# Editing an antibody Fv against a DUF1499 protein

The target is a bacterial DUF1499 domain-containing protein: MTRELPPCRFWPNCVSSRSDAAARQRIEPFALSGDPVAAFARLKALVKELPRTEIVTSSEDYLHAVCRTPRNFADDVEFRLHPEEGVIHVRSASRFGIGDIGVNRERVEAIRRRLQAT

The starting Fv and first baseline, numbered sequentially along each chain: VH: QVQLVQSGAEVKKPGASVKVSCKASGYTFTSYPIHWVRQAPGQGLEWMGYIFANFGFTKYNEKFKGKATMTSDTSASTAYMELSSLRSDDTAVYYCARILSQRDGAFAYWGQGTTVTVSS VL: DIVMTQSPSTLSASVGDRVTITCKASQSIPEYLAWYQQKPGKAPKLLISDADTLQSGVPSRFSGSGSGTEFTLTISSLQPDDFATYFCQQDRWTSYTFGQGTKLEIK

All structures and binding outcomes here are computed rather than measured.

## VL Trp93Leu

If VL Trp93Leu is the only difference from the baseline, does predicted binding stay the same?

No, it increases greatly, and this design becomes the baseline. In CDR-L3, tryptophan rests against target Asp20, whereas leucine touches both Asp20 and Pro7. Elsewhere, VH Gln102 gains a hydrogen bond to the backbone of target Ser94, and VL Tyr32 leaves target Pro6. Tryptophan may be too bulky to sit comfortably against these loops.

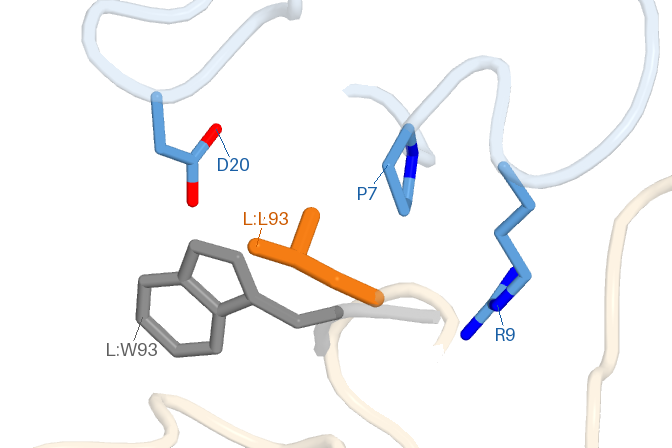
VL Trp93Leu, with the old side chain gray, the new one orange, and target Pro7, Arg9 and Asp20 blue. Here and below, any dashes link polar atoms that lie close in one sampled model; some don't hold up in repeat predictions, and the text doesn't count them.

## VL Arg92His

Does VL Arg92His improve the fit with the target?

No, predicted binding worsens sharply. This CDR-L3 arginine forms a salt bridge with target Asp20, despite the like charge of target Arg18 nearby. Histidine, shorter and mostly neutral, probably cannot replace that bridge, and the design finds no reliable docking position.

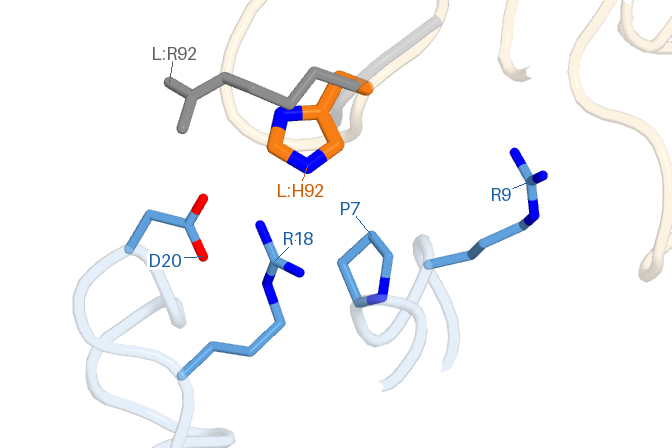
VL Arg92His with target Pro7, Arg9, Arg18 and Asp20.

## VH Phe55Lys

Is the VH Phe55Lys design expected to bind less or more tightly than the baseline?

Less tightly. The CDR-H2 ring lies against target Pro12 and Gly97, while lysine makes no lasting contact, suggesting that this patch prefers a nonpolar partner. VH Phe57 also loses target Pro12, and new contacts from CDR-H3 do not make up the difference.

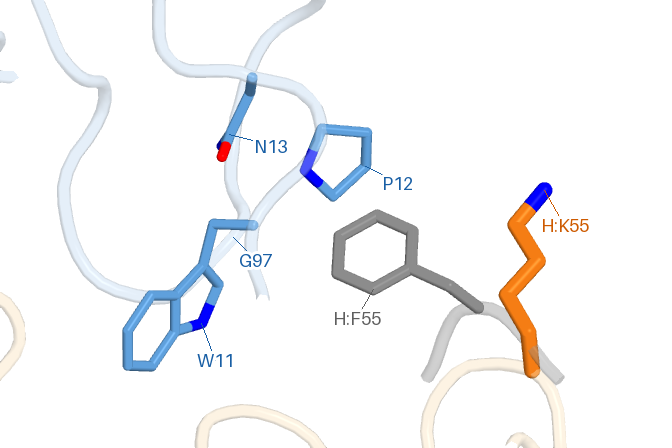
VH Phe55Lys with target Trp11, Pro12, Asn13 and Gly97.

## VH Pro33Val and VH Phe55Arg

In the model, do VH Pro33Val and VH Phe55Arg tighten or loosen the complex?

They loosen it, and the Fv docks differently. VH position 33, in CDR-H1, trades target Phe10 and Trp11 for Pro36. VH position 55 leaves target Pro12 and Gly97, its arginine instead touching target Met1 and pairing with Asp61 near the like-charged Arg80. Either edit could be responsible.

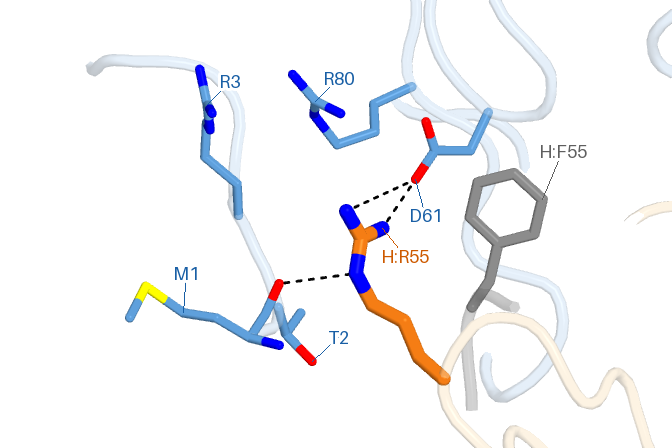
VH Phe55Arg with target Met1, Asp61 and Arg80, the old binder overlaid on the new pose.

## VL Tyr32Glu

Would VL Tyr32Glu help or hurt the predicted interaction?

It would hurt badly. This CDR-L1 tyrosine sits against target Pro7 and hydrogen-bonds to target Arg18 and the Leu5 backbone. Glutamate offers only a salt bridge to Arg18, apparently a poor exchange for a side chain that both packs and hydrogen-bonds.

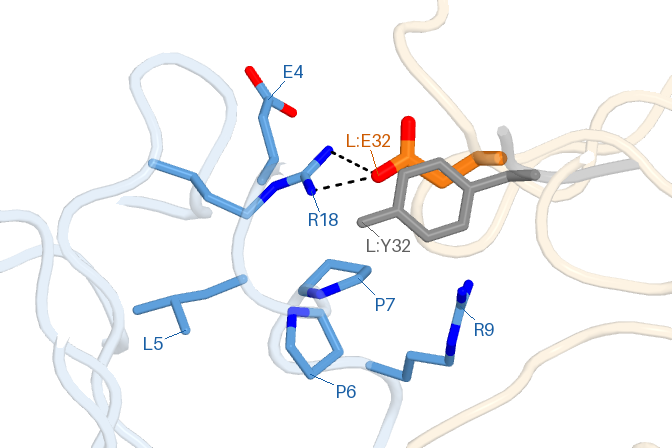
VL Tyr32Glu with target Leu5, Pro7 and Arg18.

## VH His35Pro and VH Phe57Tyr

If VH His35Pro and VH Phe57Tyr are the only changes, does predicted binding hold steady?

No, it falls steeply. In the baseline, VH His35 contacts target Phe10 and VH Phe57 contacts target Pro12, but the edited Fv cannot be placed with confidence. Proline may distort the backbone at the end of CDR-H1, though the added hydroxyl in CDR-H2 could also contribute.

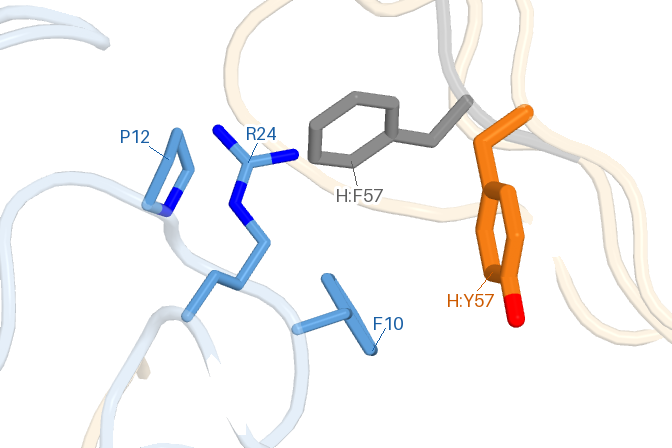
VH Phe57Tyr with target Phe10, Pro12 and Arg24.

## VL Pro30Ile and VL Arg92Tyr

Do VL Pro30Ile and VL Arg92Tyr improve complementarity?

No, modelled binding is far worse, with no dependable pose. VL Pro30, in CDR-L1, only grazes target Glu4, while VL Arg92 pairs with target Asp20. Losing that charge pair is a plausible cause, but this design alone cannot separate the edits.

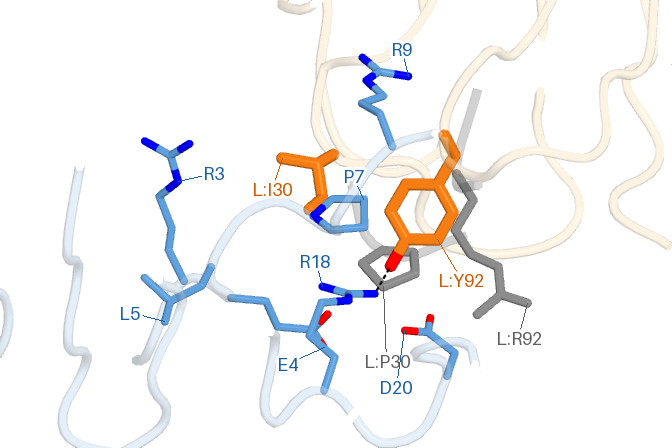
VL Pro30Ile and VL Arg92Tyr with target Glu4, Pro7, Arg18 and Asp20.

## VL Asp91His

Is the VL Asp91His design predicted to bind less or more tightly than the baseline?

About equally, so the edit is not kept. This CDR-L3 position loses its salt bridge to target Arg9 but retains its backbone hydrogen bond. The VL Arg92 backbone gains a bond to the same target residue, which may compensate.

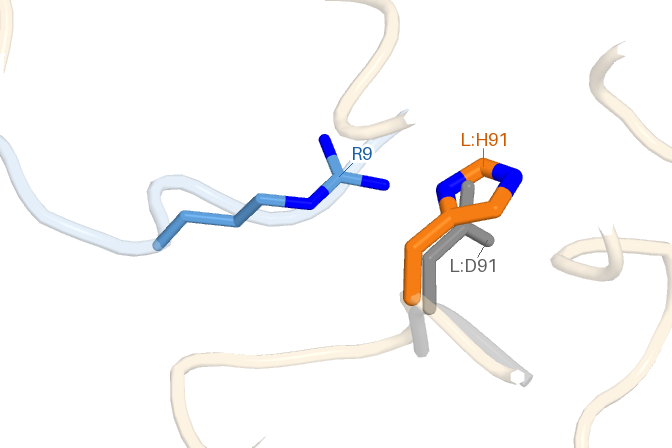
VL Asp91His with target Arg9.

## VL Arg92Tyr

Does VL Arg92Tyr alone tighten or loosen the computed complex?

It loosens it greatly, leaving no trustworthy pose. Tyrosine has no positive charge to offer target Asp20. This edit is therefore enough to cause a large loss without VL Pro30Ile, whose own effect remains unknown.

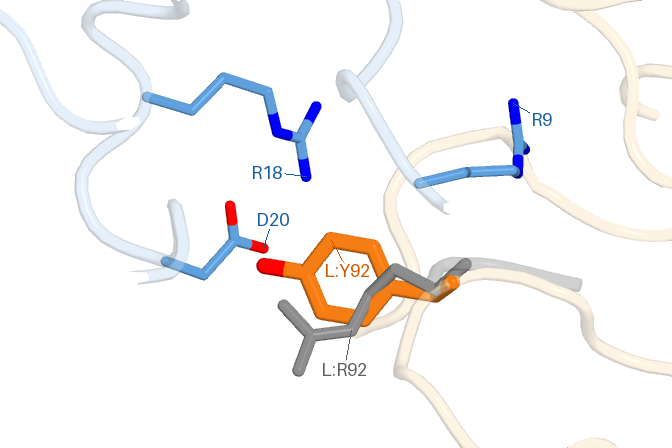
VL Arg92Tyr overlaid on the baseline pose, with target Arg9, Arg18 and Asp20.

## VH Asn54Tyr and VL Pro30Glu

Would VH Asn54Tyr and VL Pro30Glu help or hurt the modelled interaction?

They would help, and both join VL Leu93 in the baseline. In CDR-H2, asparagine scarcely reaches target Gly97, while tyrosine lies against the hydrophobic target Ile98. In CDR-L1, a proline that brushes target Glu4 gives way to a glutamate that forms a salt bridge with target Arg18, albeit near the acidic Glu4 and Asp20.

Elsewhere, the VL Arg92 backbone gains a hydrogen bond to target Arg9, and VH Gln102 loses its bond to target Ser94. The benefit may come from the packing, the charge pair or both.

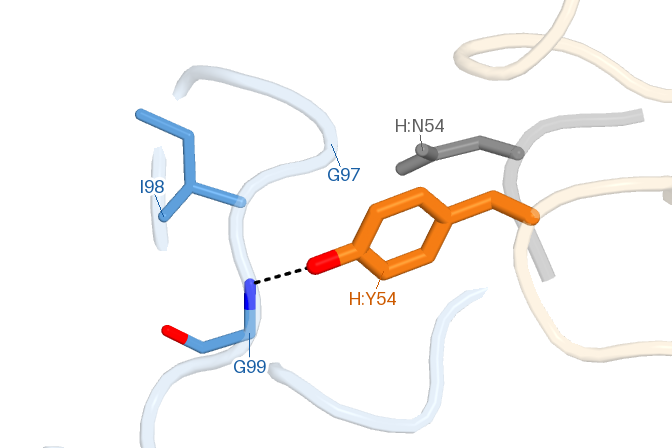
VH Asn54Tyr with target Gly97, Ile98 and Gly99.

## VH Pro33Trp and VL Tyr32Asp

With VH Pro33Trp and VL Tyr32Asp as the only differences, does predicted binding stay the same?

No, it drops sharply, and the Fv's placement becomes uncertain. VH Pro33 fits against target Phe10 and Trp11, where tryptophan may be too large. VL Tyr32 covers target Pro7, which a short, charged aspartate is unlikely to do. Neither explanation is tested separately.

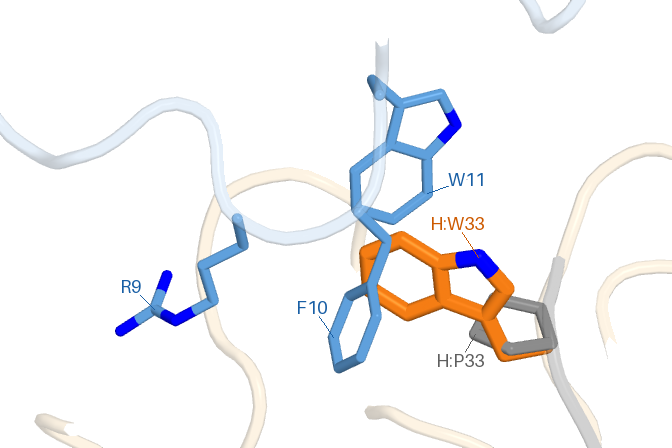
VH Pro33Trp overlaid on the baseline pose, with target Arg9, Phe10 and Trp11.

## VH Ser101Lys

Does VH Ser101Lys improve the fit at the interface?

No, computed binding is much worse, and no convincing pose emerges. This CDR-H3 serine only skims target Trp11, so its contacts do not explain the loss. A long, charged side chain might disturb the loop's shape.

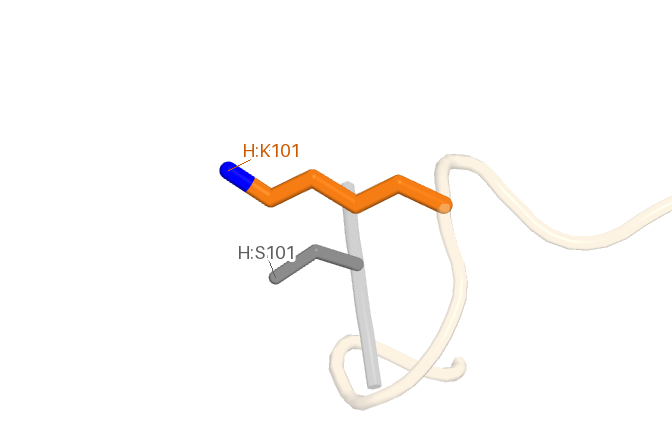
VH Ser101Lys, with no target residue close enough to be drawn.

## VH Tyr54Asn and VL Thr94Gln

Is a design with VH Tyr54Asn and VL Thr94Gln expected to bind less or more tightly?

Far less tightly. The restored asparagine still touches target Ile98 and hydrogen-bonds to the Gly97 backbone. In CDR-L3, glutamine keeps threonine's contacts with target Arg9 and Phe10 and bonds to the Arg9 backbone, while VL Arg92 loses its own bond to that residue. These contacts do not readily explain so large a loss, and new hydrogen bonds are no guarantee of improvement.

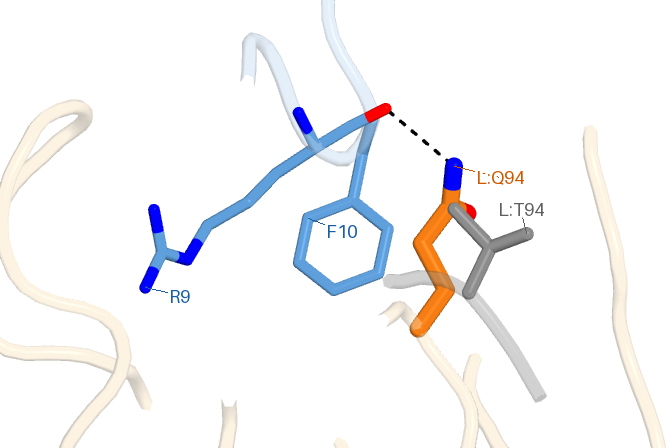
VL Thr94Gln with target Arg9 and Phe10.

## VH Tyr50Val and VL Leu93Tyr

Do VH Tyr50Val and VL Leu93Tyr tighten or loosen the modelled complex?

Neither appreciably, so the baseline stands. Valine in CDR-H2 keeps the contact with target Phe10, while VL Tyr93 loses target Pro7 and hardly meets Asp20. CDR-H1 gives up some packing on target Phe10 and Trp11 but gains contacts with Phe96 and Gly97, so gains and losses may cancel.

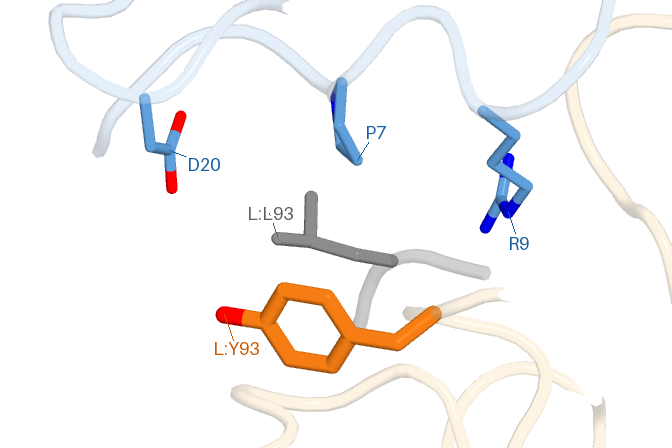
VL Leu93Tyr with target Pro7, Arg9 and Asp20.

## VL Arg92Tyr alongside VH Tyr54 and VL Glu30

Would VL Arg92Tyr help or hurt predicted binding on the present baseline?

It would hurt severely. Tyrosine reaches target Pro7 but gives up the salt bridge to target Asp20 and the backbone hydrogen bond to Arg9. The Fv shifts, and VH Arg103 loses its links to target Arg9 and Glu78. VL Arg92 thus seems to help position both chains.

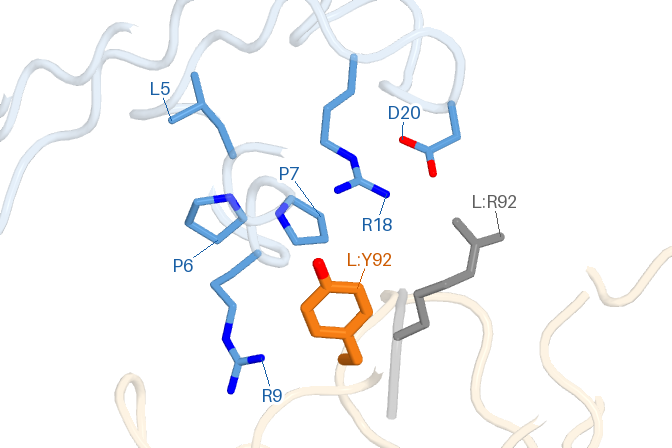
VL Arg92Tyr with target Pro7, Arg9, Arg18 and Asp20.

## VH Arg103Ile and VL Thr94Tyr

Do VH Arg103Ile and VL Thr94Tyr make the surfaces more complementary?

No, predicted binding deteriorates greatly, and the docking is unresolved. VH Arg103, in CDR-H3, pairs with target Glu78 and bonds through its backbone to target Arg9. Isoleucine cannot supply that charge, and tyrosine may crowd target Arg9 and Phe10 where VL Thr94 fits. Either edit, or both, could matter.

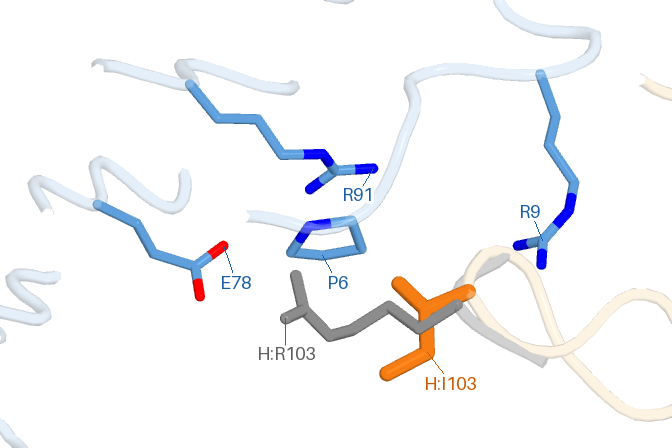
VH Arg103Ile overlaid on the baseline pose, with target Pro6, Arg9, Glu78 and Arg91.

## VL Leu93Gln and VL Thr94Phe

Do VL Leu93Gln and VL Thr94Phe improve the match with the target?

No, modelled binding is far weaker. Glutamine makes no stable contact where leucine meets target Pro7 and Asp20. Phenylalanine still touches target Arg9 and Phe10, but VL Arg92 loses its backbone bond to Arg9. Lost nonpolar packing at VL position 93 and added bulk at 94 are both plausible causes.

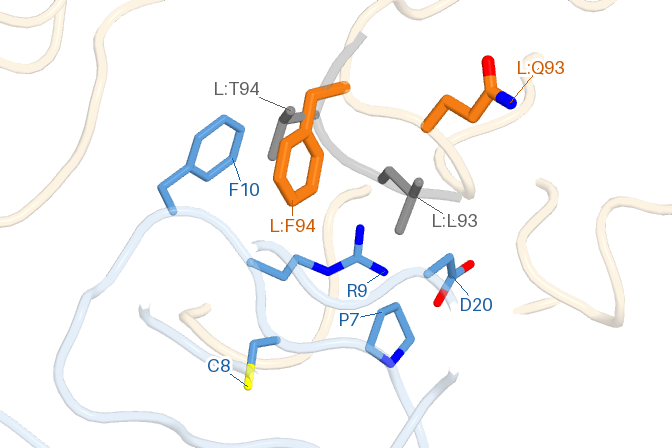
VL Leu93Gln and VL Thr94Phe with target Pro7, Arg9, Phe10 and Asp20.

## What this target wants from a binder

The best design carries VL Trp93Leu, VL Pro30Glu and VH Asn54Tyr. It is predicted to bind far better than the start, with moderate confidence in its interface.

Its sequence is: VH: QVQLVQSGAEVKKPGASVKVSCKASGYTFTSYPIHWVRQAPGQGLEWMGYIFAYFGFTKYNEKFKGKATMTSDTSASTAYMELSSLRSDDTAVYYCARILSQRDGAFAYWGQGTTVTVSS VL: DIVMTQSPSTLSASVGDRVTITCKASQSIEEYLAWYQQKPGKAPKLLISDADTLQSGVPSRFSGSGSGTEFTLTISSLQPDDFATYFCQQDRLTSYTFGQGTKLEIK

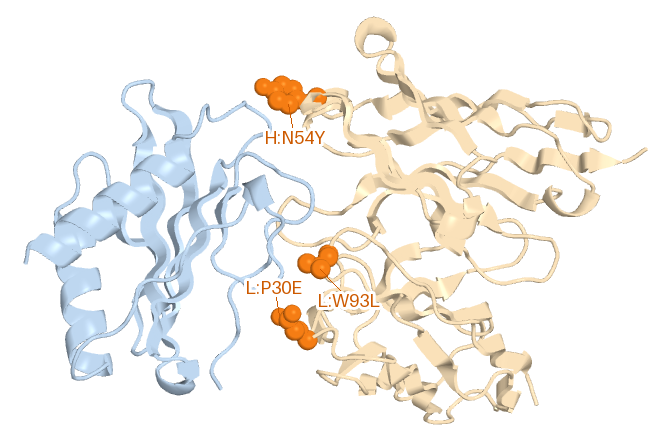
The whole final complex, with the target pale blue, the binder pale orange and side chains that differ from the start as orange spheres.

The predictions favor a largely aromatic and nonpolar cradle for target Phe10 and Trp11, built from VH Tyr32, Pro33, His35, Tyr50, Phe52 and Ile99 with VL Thr94 and Tyr96. Beside it, they favor rings at VH 55 and VL 32 against target Pro12 and Pro7, and leucine over tryptophan at VL 93. VH Tyr54 on target Ile98 and VL Glu30 opposite target Arg18 are supported as a pair.

Among the charges, VL Arg92 opposite target Asp20 has the clearest support. VH Arg103 opposite target Glu78 may also matter, whereas the salt bridge from VL Asp91 appears dispensable.

The predictions disfavor histidine or tyrosine at VL 92, positive charge at VH 55 or 101, and acids at VL 32. Larger residues at VL 94, replacing VH Pro33 and proline at VH 35 also look best avoided, although that evidence comes only from paired edits.